Client: What is the target, and where does the binder sit?

Consultant: It is large ribosomal subunit protein eL18 from Picrophilus torridus. The nanobody is modelled on a site spanning helices, strands and loops, with both hydrophobic and acidic patches. Every structure and outcome here is computed, with no measured affinity behind it.

Client: The target sequence is: MSVKVEKKTDSYLKDTIQKLLERSRESGSVFWRDIAIRLSSSRKNYATVNLGKLQRIASDDDIIVIPGYLLSSGVFNKKIKVSAFKISEKALKKLNDAGSEFVNLVDLASENPKGTNIKIIR

The starting nanobody is: EVQLVESGGGLVQAGGSLRLSCAASGFFFMYNAMGWYRQAPGKQRVVVASIRNNGRTKYPDSVKGRFTISRDNAKNTVYLQMNSLKPEDTAVYYCAKLLQSTGEVTHWGQGTQVTVSS

In silico complex, binder last:
């Protein structure tokens, strides 16, 4: 992992937290504030979820937020919308091959400001 | 800060080709959809190509078969190959960062002029 990638990740984290808090204030819902608070803690406390876990617990058409990392291990063929702080390149490919969709946290918060019908998975 | 910087515009005769490039920075490029829009004088800005993070593309009928959008995630760059250009393609072309699921534009580049002479 290069120094450039770490600096980009730090800036991305700060921007993500700020914008999630803005969306929570604008909508009056505490959902995105809760996600922002989880991302404000130590990264050791971030969720780490493999696609195999999503296969076992998600239903088609679910909207899922992972407050942390989405990784590629496991069989996956569900059709869901999933969002996370970061996703591995392999996990993104598997999601796309299954007909699922990845959306980053800030974009999902813009689309669904109140967090309606979103499942949080850790 | 999100930045989108277009290049490759210019003057070309009808029937010619141009390739536009858009260098993206300030966000994780591979997480996002990208697009090319154009605005002719006195007209509204309209989409001419989009590409999702999985590589799936869409085009309006007016450019289908002549324009090709592509992306290079390693270089954080999106391209528009424009072939068989017509005077009607004369416009300012804009790179756009899109919401992945709705296709709404969140950020615009500054634009590059394409002029197709008869």
């Amino acid at each position: 992992m290069s120094v450039k990638v770490e600096k980009k990740t730090d800036s991305y984290l700060k921007d993500t937290i700020q914008k999630l808090l803005e969306r929570s204030r604008e909508s009056g819902s505490v959902f995105w504030r809760d996600i922002a608070i989880r991302l404000s803690s130590s990264r050791k406390n971030y969720a780490t979820v493999n696609l195999g876990k999503l296969q076992r617990i998600a239903s088609d058409d679910d909207i899922i937020v992972i407050p942390g990392y989405l990784l590629s291990s496991g069989v996956f063929n569900k059709k869901i919308k999933v969002s996370a702080f970061k996703i591995s390149e392999k996990a993104l490919k598997k999601l796309n091959d299954a007909g699922s969709e990845f959306v980053n946290l800030v974009d999902l918060a813009s689309e669904n400001p109140k967090g309606t019908n979103i499942k949080i998975i850790r | 800060e999100v930045q989108l910087v277009e290049s490759g515009g210019g003057l070309v005769q009808a029937g010619g080709s141009l390739r536009l490039s858009c260098a993206a920075s300030g966000f994780f490029f591979m997480y996002n959809a990208m697009g090319w829009y154009r605005q002719a004088p006195g007209k509204q800005r309209v989409v001419v190509a989009s590409i999702r993070n999985n590589g799936r593309t869409k085009y309006p009928d007016s450019v289908k078969g002549r324009f090709t959008i592509s992306r290079d995630n390693a270089k954080n760059t999106v391209y528009l190959q424009m072939n068989s250009l017509k005077p009607e393609d004369t416009a300012v072309y804009y790179c756009a960062k899109l919401l992945q699921s709705t296709g709404e534009v969140t950020h615009w580049g500054q634009g590059t002029q394409v002029t197709v002479s008869s």

Numbering is sequential along each chain, not by an antibody scheme. Each trial is compared with the reference, the best design so far. What happens with M30I, where the CDR1 methionine rests against target E89?

Consultant: It is predicted to bind far worse. The binder cannot be placed reliably, so no contacts explain the drop.

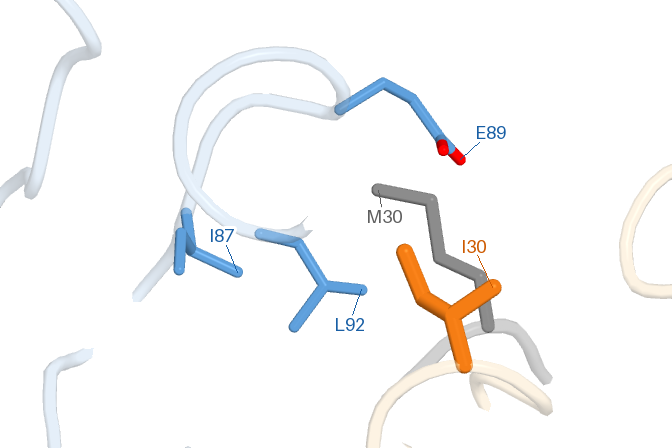
M30I is shown near target I87, E89 and L92, with the old side chain gray, the new one orange and target residues blue. In every panel, a dashed line is a polar contact in that particular model; the text goes by what most predictions agree on, which may be fewer bonds.

Client: And F27Q in CDR1? The phenylalanine only grazes target K8.

Consultant: It scores about level with the reference, which stays. Glutamine just brushes target D10, suggesting that neither side chain contributes much.

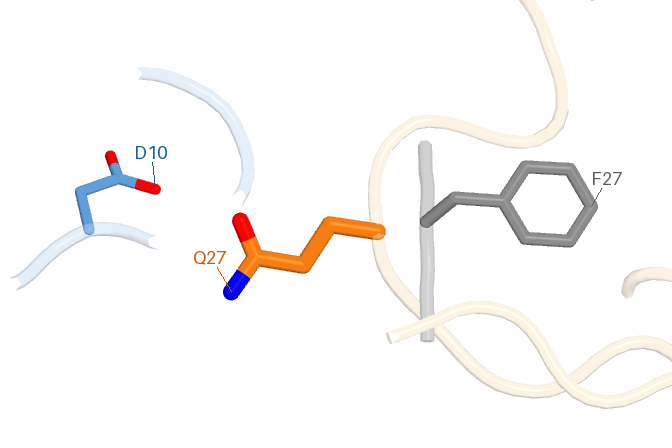
F27Q is shown beside target D10, with the old binder laid onto the new pose.

Client: In CDR2, R52 forms a salt bridge with target E101. How does R52Y fare?

Consultant: It is probably a poorer predicted binder and is set aside. Tyrosine finds no steady partner. Binder Q100 and S101 gain contacts with target D107, but these may not repay the lost charge pair.

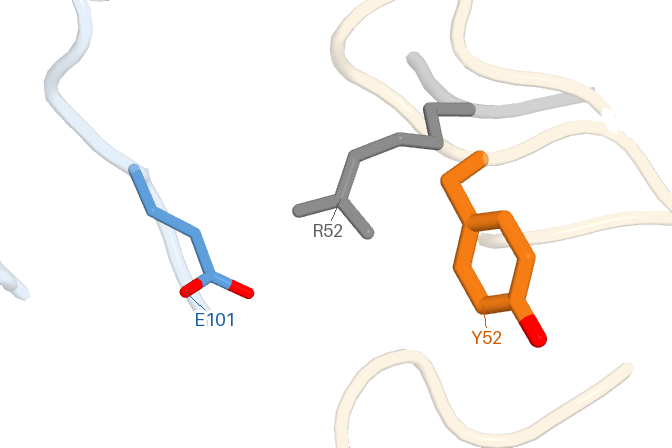
R52Y is shown with target E101.

Client: What about R52K, at that same salt bridge?

Consultant: It scores above the reference and takes its place. Lysine keeps the bridge to target E101. Its shorter side chain may position the charge more comfortably, though the contacts do not distinguish the two.

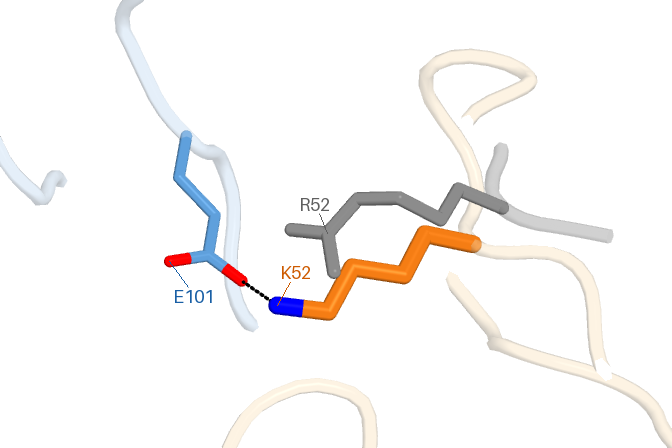
R52K is shown with target E101.

Client: Binder M30 now lies against target E89 and L92. What does M30Y do?

Consultant: The modelled interaction gets weaker, so methionine stays. Tyrosine keeps both contacts and hydrogen-bonds to the target I87 backbone, while binder S101 gains bonds to target D107. However, binder F28 leaves target K8, and binder Q100 leaves target E101. The bulky ring may shift the fit at a cost the extra bonds cannot cover.

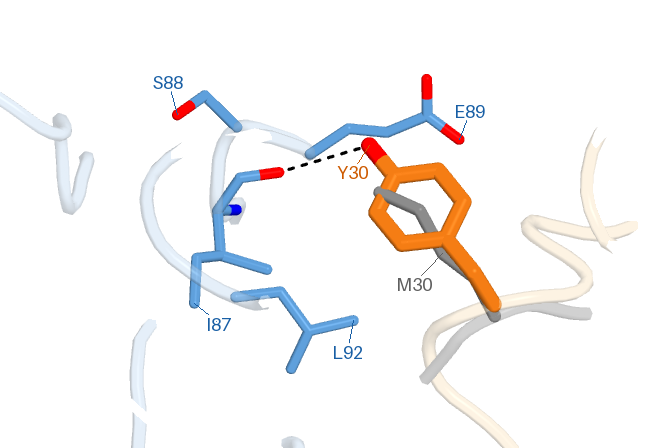
M30Y is shown among target I87, S88, E89 and L92.

Client: In CDR3, L99 presses against target D107. How does L99N compare?

Consultant: It is a far better predicted binder and becomes the reference, carrying R52K+L99N. Asparagine stays against target D107 and adds a hydrogen bond to its backbone, although binder Q100 stops packing against target E101. A small amide plausibly suits this polar spot better than a hydrocarbon, which cannot satisfy backbone groups.

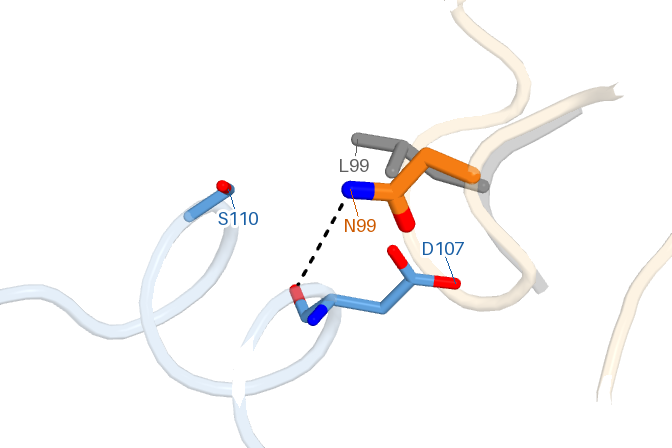
L99N is shown with target D107 and S110.

Client: Binder Q100 now hydrogen-bonds to target E101, touches target V103, and bonds through its own backbone to target D107. What about Q100N?

Consultant: It underperforms in silico and is dropped. Asparagine keeps the backbone link but bonds to the target F102 backbone instead of E101, and binder Y31 loses target Y12. With one less methylene, it may not reach glutamine's partners.

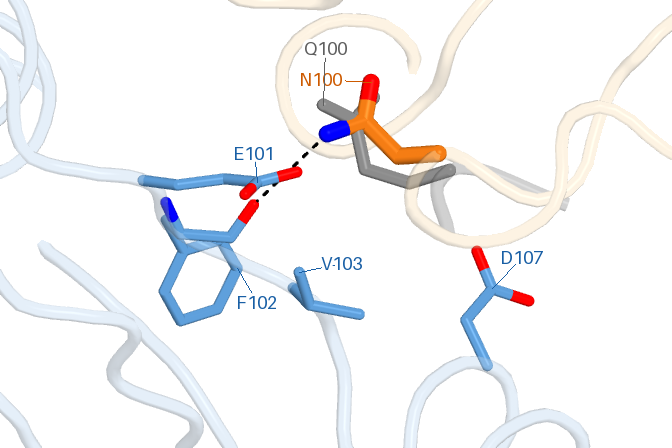
Q100N is shown with target E101, F102, V103 and D107.

Client: And N99I, replacing the asparagine bonded to the target D107 backbone?

Consultant: It scores far below the reference. Isoleucine still touches target D107, but its side chain cannot hydrogen-bond, and binder S101 and T102 lose contacts with target E111. The asparagine's bond may help position the whole loop.

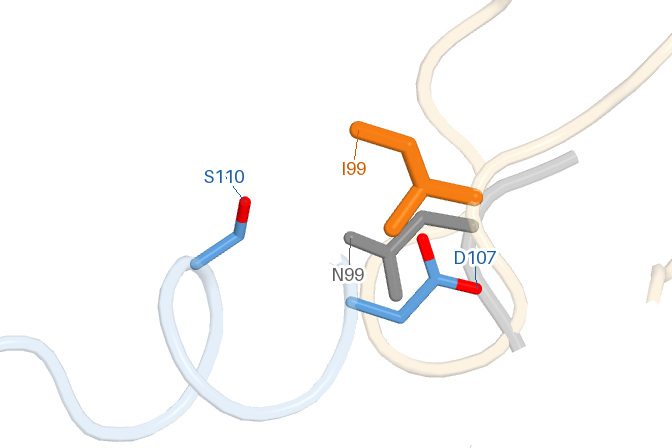
N99I is shown with target D107 and S110.

Client: What if that same asparagine, bonded to target D107, is replaced through N99K?

Consultant: Predicted binding is far worse, so asparagine stays. Lysine lies against target D107 and bonds to target S110, but lacks the backbone bond, and binder T102 loses target E111. A positive charge near an acid apparently cannot substitute for the short amide's geometry.

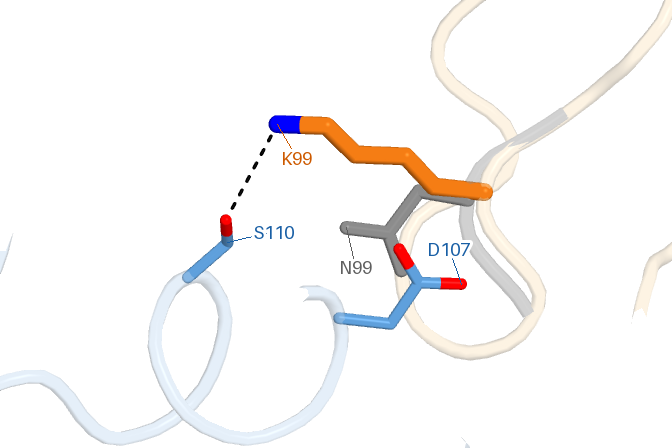
N99K is shown with target D107 and S110.

Client: In CDR1, Y31 nestles among target Y12, K86, I87 and F102, hydrogen-bonding to the I87 backbone. How does Y31W do?

Consultant: The modelled interaction is essentially unchanged, and tyrosine is kept. Tryptophan touches the same residues without the hydrogen bond. Aromatic packing may matter most here, or the larger ring may offset the lost bond.

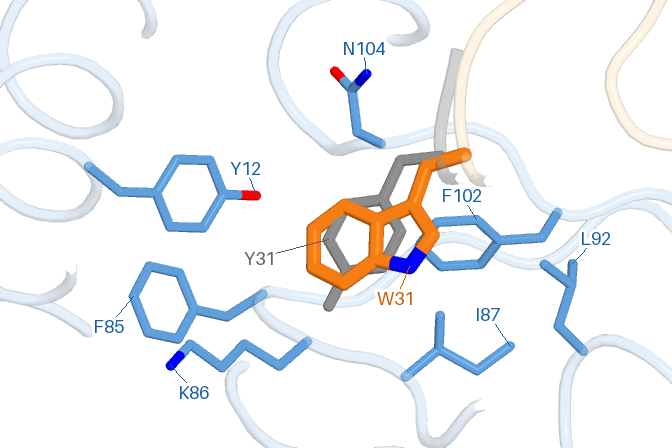
Y31W is shown among target residues including Y12, K86, I87 and F102.

Client: What does M30I do in the current reference, where methionine touches target E89 and L92?

Consultant: It scores about the same and is not adopted. Isoleucine keeps both contacts. The contrast with the first trial suggests that an interface carrying R52K+L99N tolerates this replacement more readily.

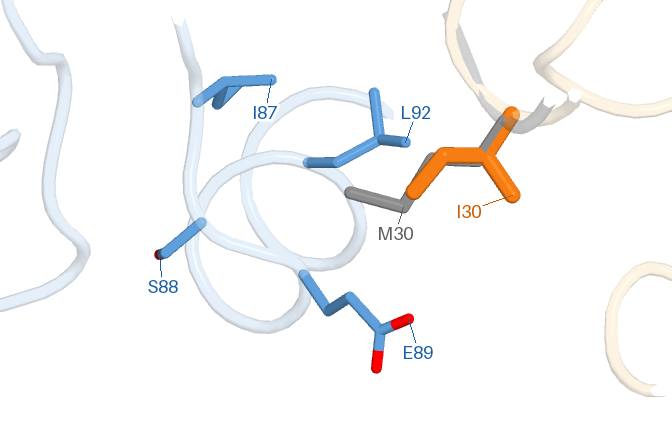
M30I is shown with target I87, S88, E89 and L92.

Client: G103 in CDR3 has no lasting contact with the target. What about G103L?

Consultant: It slightly outperforms the reference in silico and is carried forward. Leucine has no lasting contact either, so the contacts do not explain the gain. Replacing flexible glycine might steady the loop.

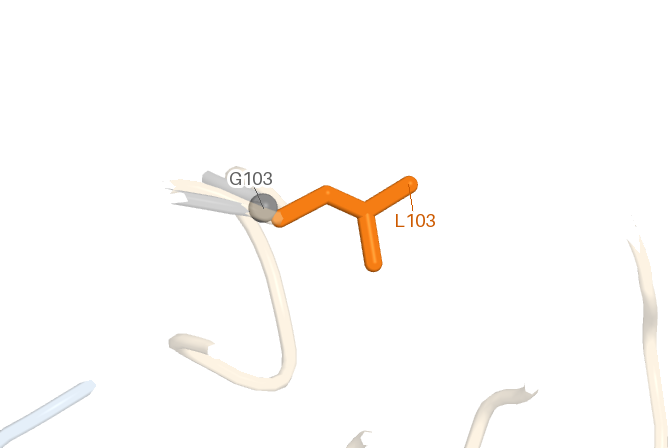
G103L is shown with no target residue close enough to be drawn.

Client: In CDR1, F28 lies against target K8, Y12 and K86. How does F28D fare?

Consultant: It is predicted to bind worse, so phenylalanine stays. Aspartate touches and hydrogen-bonds to target Y12 but pairs with neither lysine. Binder F27 loses its backbone bond to target K8, and binder Y31 loses target Y12 and K86. The ring probably supplies a broad packing surface that a small carboxylate cannot.

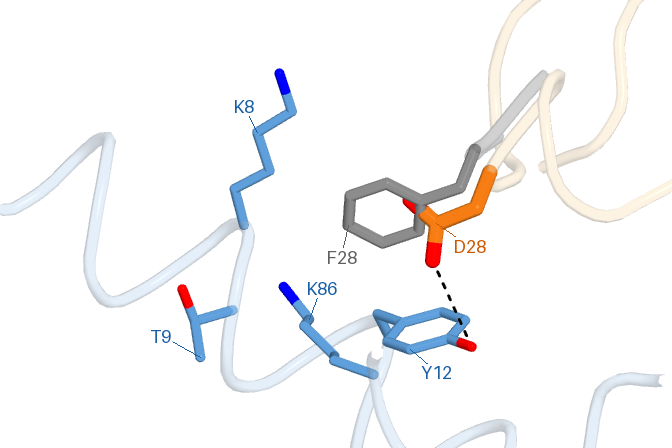
F28D is shown with target K8, T9, Y12 and K86.

Client: In CDR2, N53 bonds to the target F102 backbone and, through its own backbone, to target N96. What does N53Y do?

Consultant: The modelled interaction gets far weaker, and the reference stands. Tyrosine touches target L92, N96 and F102, bonding to the latter two. Yet binder F27, F28 and Y31 lose contacts with target K8, K86 and F102, respectively. The large ring may gain its place by displacing CDR1.

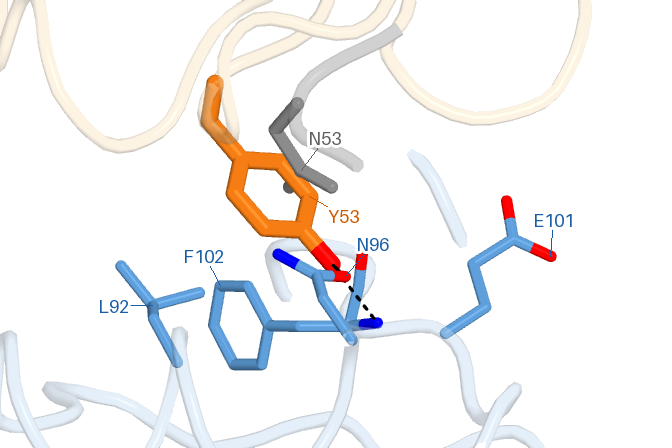
N53Y is shown with target L92, N96, E101 and F102.

Client: And M30I with G103L present? Methionine still rests on target E89 and L92.

Consultant: Predicted binding hardly moves, so methionine remains. Isoleucine holds both contacts, while binder S101 stops packing against target E111. Either side chain seems adequate in this background.

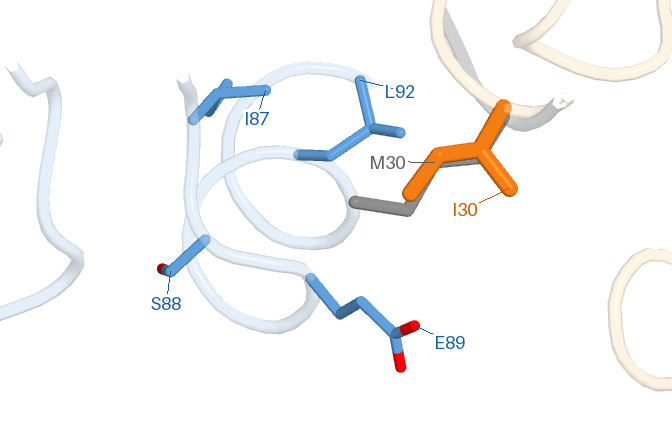
M30I is shown beside target I87, S88, E89 and L92.

Client: N32 in CDR1 now only skims target N104 and D107. What about N32H?

Consultant: It scores on a par with the reference and is not retained. Histidine hydrogen-bonds to target D107, but binder F27 loses its bond to target K8 and binder Y31 loses target K86. The gains and losses may cancel.

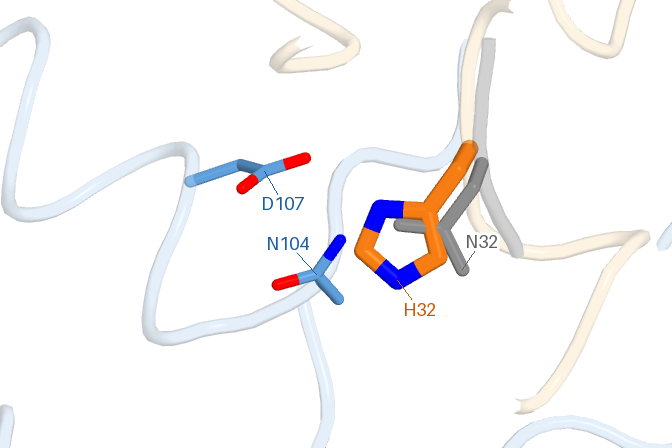
N32H is shown with target N104 and D107.

Client: Which design ranks highest overall?

Consultant: The one carrying R52K+L99N+G103L. It is predicted to bind far better than the start, with a confidently modelled interface. Its sequence is: EVQLVESGGGLVQAGGSLRLSCAASGFFFMYNAMGWYRQAPGKQRVVVASIKNNGRTKYPDSVKGRFTISRDNAKNTVYLQMNSLKPEDTAVYYCAKLNQSTLEVTHWGQGTQVTVSS

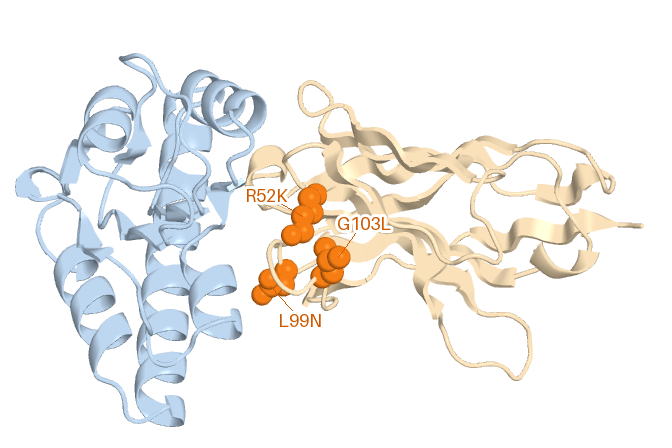
The whole final complex is shown with the target pale blue, the binder pale orange and side chains that differ from the start as orange spheres.

Client: So what does this target want from a binder?

Consultant: Along the target's acidic patch, the predictions favor polar side chains of suitable reach. The clearest is binder N99, bonded to the target D107 backbone. Binder K52 and Q100 engage target E101, while binder S101 and T102 meet target E111.

Around target Y12 and K86, they favor aromatics on the binder: phenylalanine at 28 and tyrosine or tryptophan at 31. Binder position 53 suits a compact asparagine against the target F102 backbone. Position 30 takes methionine, or isoleucine once R52K+L99N is present, and leucine at 103 adds a little without steady contact.

They disfavor leucine, isoleucine or lysine at binder position 99, a shorter amide at 100, aspartate at 28, and tyrosine at 30, 53 and probably 52. Extra contacts at one residue are best judged alongside what its neighbors lose.